User: The target is a secreted protein from Streptomycetaceae, possibly just one domain of it. The site is a patch of strands and loops rich in acidic residues, and the binder is a nanobody.

Target: MKLRSTLGACLGALTLVLSMTGSAQAAEGYFHYKYVDGWGQEQVVTLHDPQSGHCINLYAVGDDDGVPGYGPHNQTDTPVTVYLGANCEGASWRLKANGNPAKDTLELRSVRFGDPVG

Starting nanobody: QVQLQESGGGLVQAGGSLRLSCAASGNIYRIPVVGWYRQAPGKEREFVAAISFGGSTDYADSVKGRFTISRDNAKNTVYLQMNSLKPEDTAVYYCASGSGRYWGQGTQVTVSS

This is the structural model for those sequences.
């Protein structure tokens, strides 16, 4: 039967799509954070469709680990963990997918999108 | 390099007020979050208050409504106004960057009953 075979294929295709979500390595949307530049001006940085499953160091904040980024806003479809240190080290917080801006007092130097890494 | 130095501590009666200052040498206006922490004898250091570059604040529940943090980026100074002080507020108060990279030497606050 066409309808039953089509529904079976759709269910199989849906199953493959669910399996493919583990292989799609991007958080869709925008992730924002702030930093204070060398002239004392607040800047906003945006990551578009950031890679998930990998640690991302926030390069715009420079090399001084005492001067991190701050005020993250996760407007992606994927939850994110933000880390105070580089290389996804140090104190961390979890931000929901498509959440409200975090408090401006939340600092970060790196992020990892997707499930927590233990 | 940034160096932080607290001042304004001292002895005060319960119900009184003190204003702590945290002066920075170097480029404190680049530090996005500055906070106050305190450590009482025999206790672990605890968060008191923090302020962002843009003026957003965060407070420990135990001080909310009594303490006010403020920041003057042009003077490289962060302030903690402490009102309605209680003996439980007795501690060494530290100014620190939110990252924990830069710490002051601490200033003693003693609240007598």
């Amino acid at each position: 039967m066409k309808l039953r075979s089509t529904l079976g294929a759709c269910l199989g295709a849906l199953t493959l799509v669910l399996s493919m979500t583990g292989s799609a390595q991007a958080a869709e949307g925008y992730f924002h954070y702030k930093y204070v530049d060398g002239w004392g001006q607040e800047q906003v940085v945006t990551l578009h469709d950031p890679q998930s499953g990998h640690c991302i160091n926030l390069y715009a904040v420079g090399d001084d680990d005492g001067v991190p980024g701050y005020g993250p806003h996760n407007q992606t479809d994927t939850p994110v963990t933000v880390y105070l240190g580089a290389n996804c080290e140090g104190a961390s917080w979890r931000l929901k997918a498509n959440g409200n801006p975090a408090k401006d007092t939340l600092e970060l130097r790196s992020v990892r999108f997707g499930d927590p890494v233990g | 390099q940034v160096q932080l130095q607290e001042s304004g501590g001292g002895l005060v009666q319960a119900g009184g007020s003190l204003r702590l200052s945290c002066a920075a040498s170097g480029n404190i206006y680049r530090i996005p979050v500055v906070g106050w922490y305190r450590q009482a004898p025999g206790k672990e250091r605890e968060f008191v208050a923090a302020i962002s570059f843009g003026g957003s604040t965060d407070y420990a529940d135990s001080v909310k409504g009594r303490f006010t943090i403020s920041r003057d980026n042009a003077k490289n100074t962060v302030y903690l106004q402490m009102n309605s002080l209680k003996p439980e507020d007795t501690a060494v108060y530290y100014c620190a960057s939110g990252s924990g990279r830069y710490w002051g030497q601490g200033t003693q606050v003693t609240v007598s009953s």

Numbering runs sequentially along each chain, without an antibody scheme. How do the two meet?

Advisor: CDR1 lies against the target's G40, V67, P68, Y70, T105 and E107. CDR2 reaches V36, E42, K103 and D104, while CDR3 meets D65, G66, P68 and E107. All structures and binding changes here are computed, and no measurement confirms them.

User: With the start as the incumbent, what does S52Y do? The binder's S52 in CDR2 hydrogen-bonds to the target's D104.

Advisor: Predicted affinity decreases sharply, and the design has no reliable pose. Tyrosine probably cannot fit where serine's short hydroxyl meets the carboxylate.

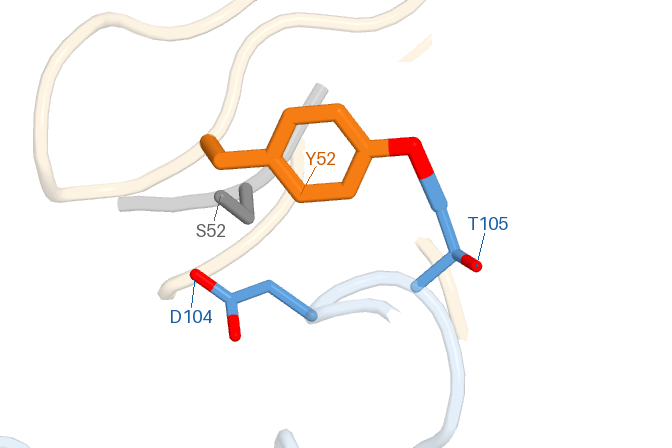
S52Y beside the target's D104 and T105, with the old side chain gray, the new one orange and target residues blue. Dashes in these pictures mark polar contacts in a single prediction; the text counts only contacts that most of the models share.

User: What about A50S? The binder's A50 in CDR2 only brushes the target's T105.

Advisor: Predicted affinity is essentially unchanged, so the incumbent stays. Serine brushes T105 too, apparently gaining nothing from its hydroxyl, and the binder's S52 loses its hydrogen bond to D104.

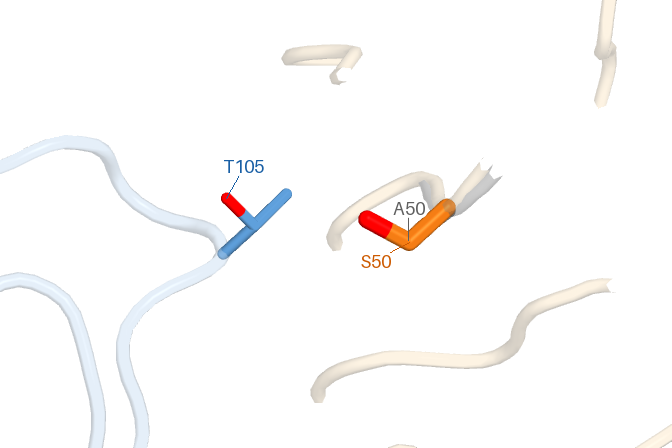
A50S beside the target's T105.

User: And D58L? The binder's D58 in CDR2 forms a salt bridge with the target's K103.

Advisor: This is computed to be about neutral and is not kept. The binder adopts a different pose, with leucine grazing the target's V36, D37 and V67, so the tie says little about the bridge's worth in the original pose.

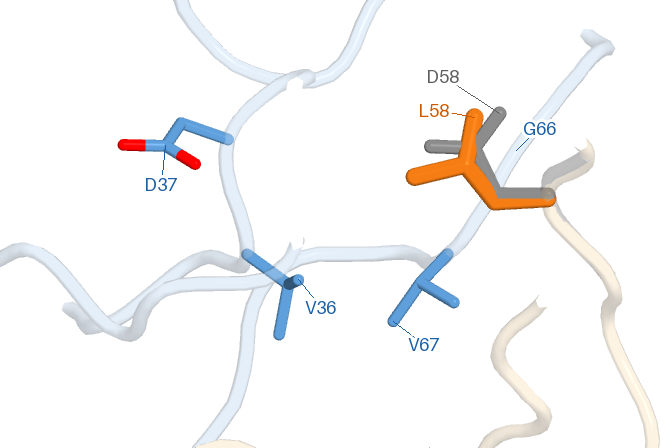
D58L near the target's V36, D37, G66 and V67, with the old binder laid onto the new pose.

User: The binder's F53 in CDR2 rests on the target's V36 and E42. How does F53L fare?

Advisor: It is computed to be strongly unfavorable, leaving no dependable pose. Leucine is also hydrophobic, but likely cannot cover these strand residues as a flat ring does.

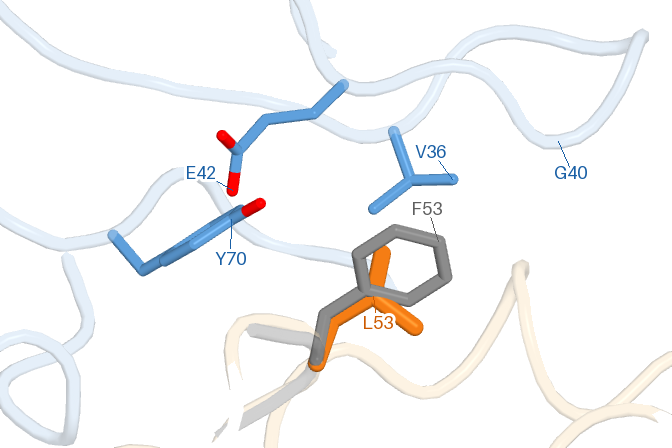
F53L laid onto the earlier pose, with the target's V36, G40, E42 and Y70.

User: What happens with P32S? The binder's P32 in CDR1 sits against the target's V67, P68 and Y70.

Advisor: Predicted affinity decreases steeply, and the binder's placement becomes uncertain. Proline probably supplies both a nonpolar surface for this hydrophobic patch and a stiff loop, and serine offers neither.

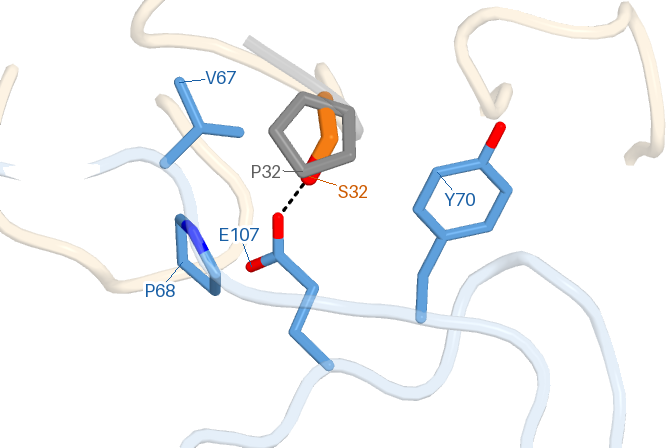
P32S with the target's V67, P68, Y70 and E107.

User: And F53L+R101S? Besides F53 on the target's V36 and E42, this changes the binder's R101 in CDR3, which bridges to D65 and lies on G66.

Advisor: The pair is computed to be very unfavorable, with no trustworthy pose. F53L does that alone, so the effect of removing the arginine cannot be read here.

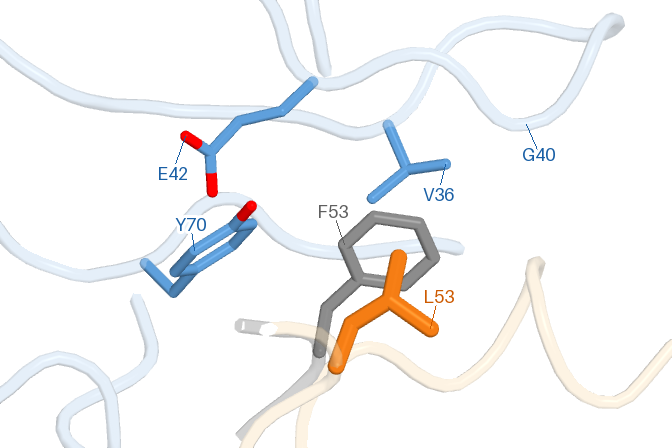
The F53L edit with the target's V36, G40, E42 and Y70.

User: The binder's Y29 in CDR1 lies against the target's G40. What does Y29H do?

Advisor: Predicted affinity increases, making this the incumbent. Histidine only skims the target's V36, G38 and G40. The binder's R30 now meets V67, while its S52 loses the hydrogen bond to D104. The smaller ring may let CDR1 settle differently, though the contacts do not clearly explain the gain.

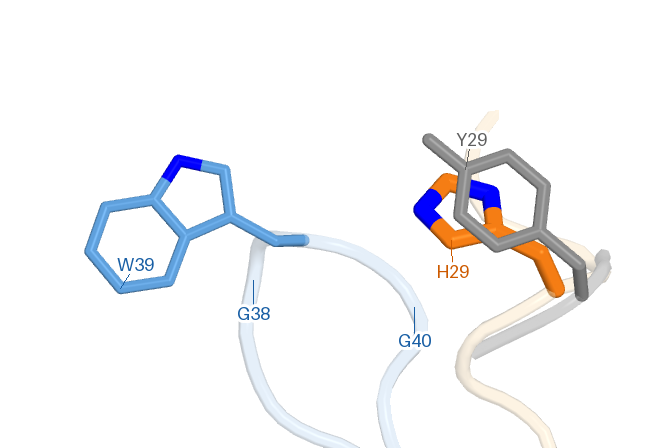
Y29H with the target's G38, W39 and G40.

User: How about T57S+Y102W? The binder's T57 in CDR2 grazes the target's K103, and its Y102 in CDR3 rests on G66.

Advisor: Together they are computed to be favorable, and both enter the incumbent. S57 has no lasting target contact, while W102 covers G66 and V67. The binder's P32 gains packing on V67, S52 regains its bond to D104, and S99 hydrogen-bonds to the backbone of G66. The broader ring plausibly suits this loop, but neither edit is tested alone.

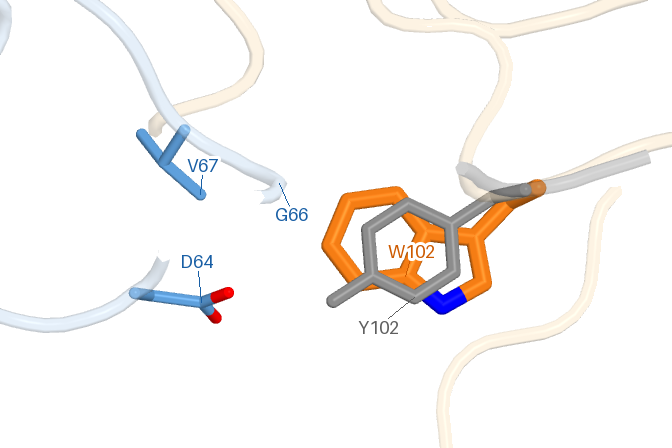
The Y102W edit with the target's D64, G66 and V67.

User: The binder's G54 in CDR2 lies lightly against the target's E42 and D104. What about G54R?

Advisor: Predicted affinity decreases greatly. Arginine does form a salt bridge with E42, but the binder loses three contacts with the target: S52 to D104, S99 to G66 and R101 to D64. Accommodating the long side chain probably disturbs more than the new charge pair repays.

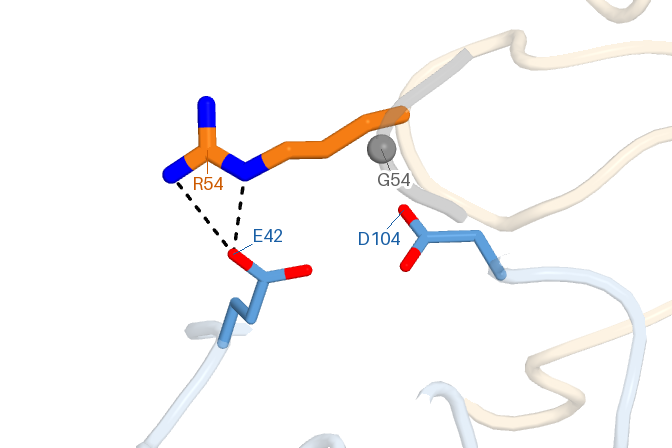
G54R with the target's E42 and D104.

User: And V33A+S52G? The binder's V33 in CDR1 presses on the target's T105 and E107, and its S52 now touches Y70 while bonding to D104.

Advisor: This design is computed to be highly unfavorable and finds no convincing pose. Trimming both side chains likely removes packing and a hydrogen bond together, though their shares cannot be separated.

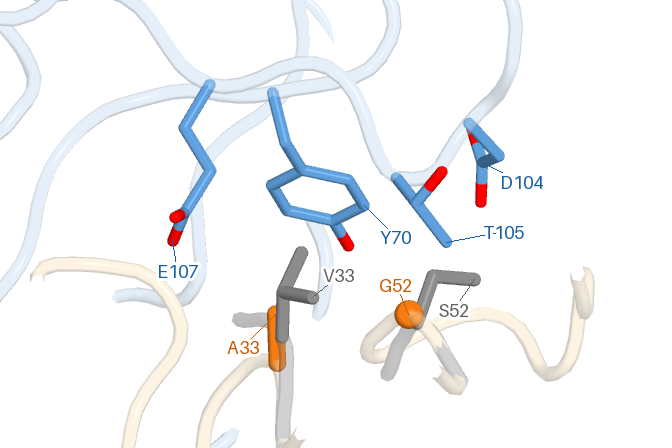
V33A+S52G laid onto the earlier pose, with the target's Y70, D104, T105 and E107.

User: What does S56G do? The binder's S56 in CDR2 rests against the target's D104.

Advisor: Predicted affinity increases, and the edit joins the incumbent. Glycine only brushes D104 and T105, but the binder's A50 now packs against T105. Glycine's flexibility and lack of a side chain may let CDR2 seat more closely.

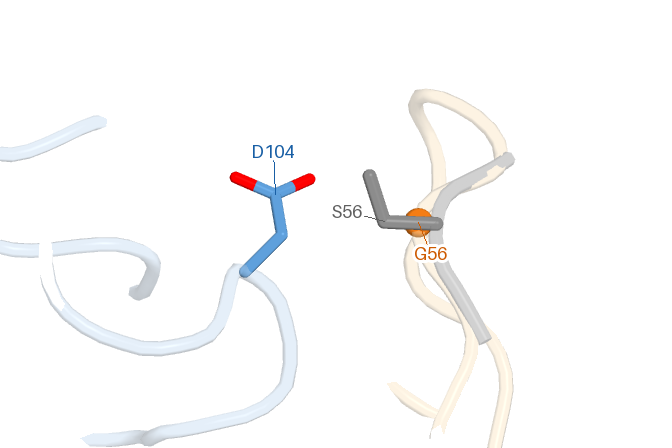
S56G beside the target's D104.

User: How does P32E+R101K fare? The binder's P32 sits on the target's V67, P68 and Y70, and its R101 now bridges both D64 and D65 while touching G66.

Advisor: Predicted affinity decreases heavily, and no pose is credible. Glutamate puts charge on a hydrophobic patch, and lysine may span two carboxylates less well than arginine. Given P32S, losing proline could be enough by itself.

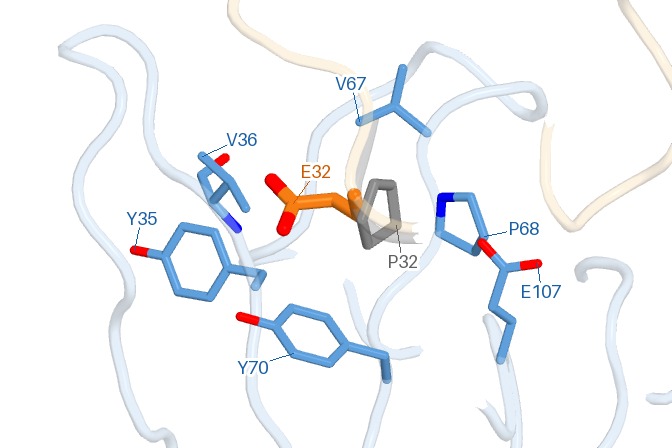
The P32E edit laid onto the earlier pose, with the target's V67, P68, Y70 and E107.

User: The binder's W102 covers the target's G66 and V67. What happens with W102L?

Advisor: It is computed to be strongly unfavorable. Leucine keeps no steady contact. The binder's R101 lets go of D64 and G66, and its S99 trades P68 for L84, while H29 and F53 gain contact with the target's G40. A broad aromatic ring seems to hold CDR3 against this loop.

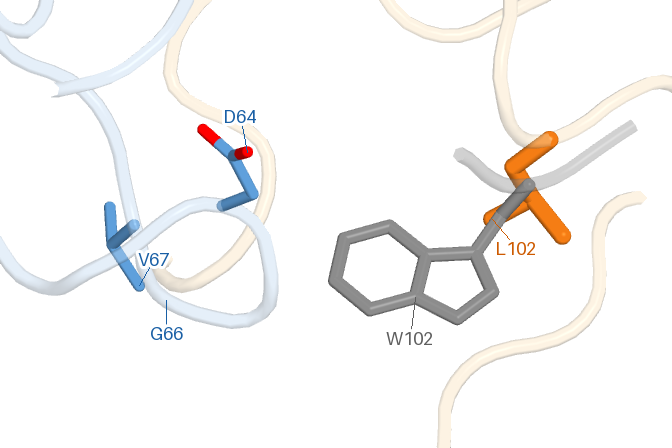
W102L with the target's D64, G66 and V67.

User: And G56A? The binder's G56 is in light contact with the target's D104 and T105.

Advisor: Predicted affinity decreases sharply. The pose changes, leaving alanine faintly touching the target's G66, V67, P68 and R109. Glycine beats both serine and alanine, which suggests that this turn prefers no side chain, although the contacts do not explain why alanine costs so much.

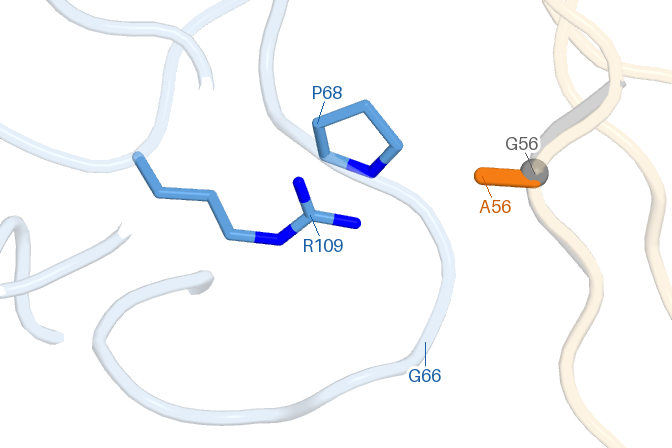
G56A near the target's G66, P68 and R109, with the old binder laid onto the new pose.

User: What about P32G+G98T? The binder's P32 rests on the target's V67, P68 and Y70, and its G98 in CDR3 grazes E107.

Advisor: The combination is computed to be very unfavorable, with no well-defined pose. Glycine gives up proline's packing and stiffness, and threonine may crowd E107, but neither edit is isolated.

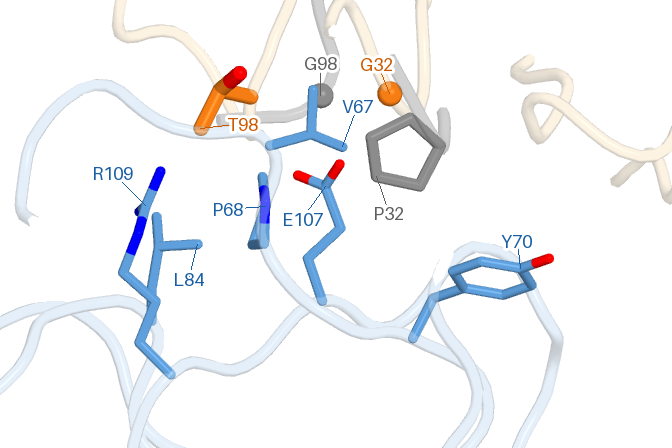
P32G+G98T with the target's V67, P68, Y70 and E107.

User: And H29F+R30L? In CDR1, the binder's H29 skims the target's V36, G38 and G40, while its R30 lightly touches V36, D37, G38, V61 and V67.

Advisor: Predicted affinity decreases, though less drastically. F29 only grazes G38, and L30 has no stable contact. The binder's S99 loses P68, and its R101 loses both salt bridges. Polar residues may suit this edge near the acidic D37, but either edit could be responsible.

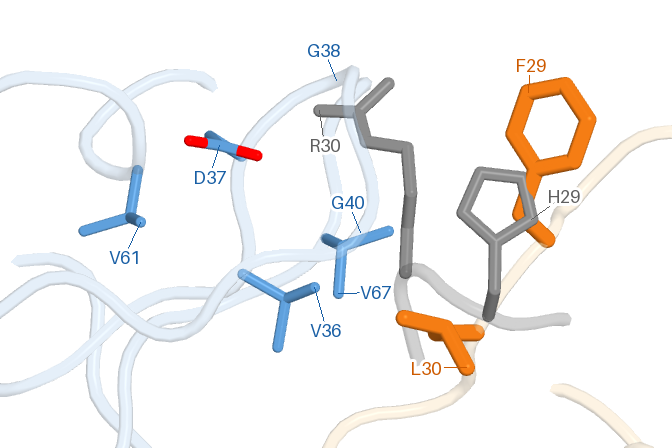
H29F+R30L with the target's V36, D37, G38, G40, V61 and V67.

User: Which design is best overall?

Advisor: The incumbent carries Y29H+S56G+T57S+Y102W. Its predicted affinity is far above the start's, and its interface is modelled with confidence.

Final nanobody: QVQLQESGGGLVQAGGSLRLSCAASGNIHRIPVVGWYRQAPGKEREFVAAISFGGGSDYADSVKGRFTISRDNAKNTVYLQMNSLKPEDTAVYYCASGSGRWWGQGTQVTVSS

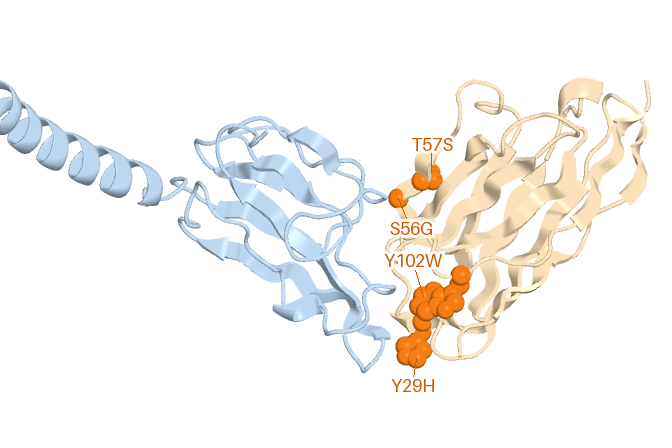
The final complex, with the target pale blue, the binder pale orange and side chains that differ from the start as orange spheres.

User: What does this target want from a binder?

Advisor: The predictions favor proline at binder position 32 on the target's V67, P68 and Y70, phenylalanine at 53 on V36 and E42, and a large aromatic at 102 on G66 and V67. In CDR2 they favor a small hydrogen-bonding serine at 52 facing D104, and glycine at 54 and 56. Histidine is preferred to tyrosine at 29.

The modelled interface also uses the binder's V33 on T105 and E107, S99 on G66, P68 and E107, R101 on D64 and D65, and D58 on K103, though no design isolates their value in this pose.

The predictions argue against replacing P32, swapping the rings at 53 or 102 for leucine, and adding bulk at 52, 54 or 56, even when it creates a salt bridge.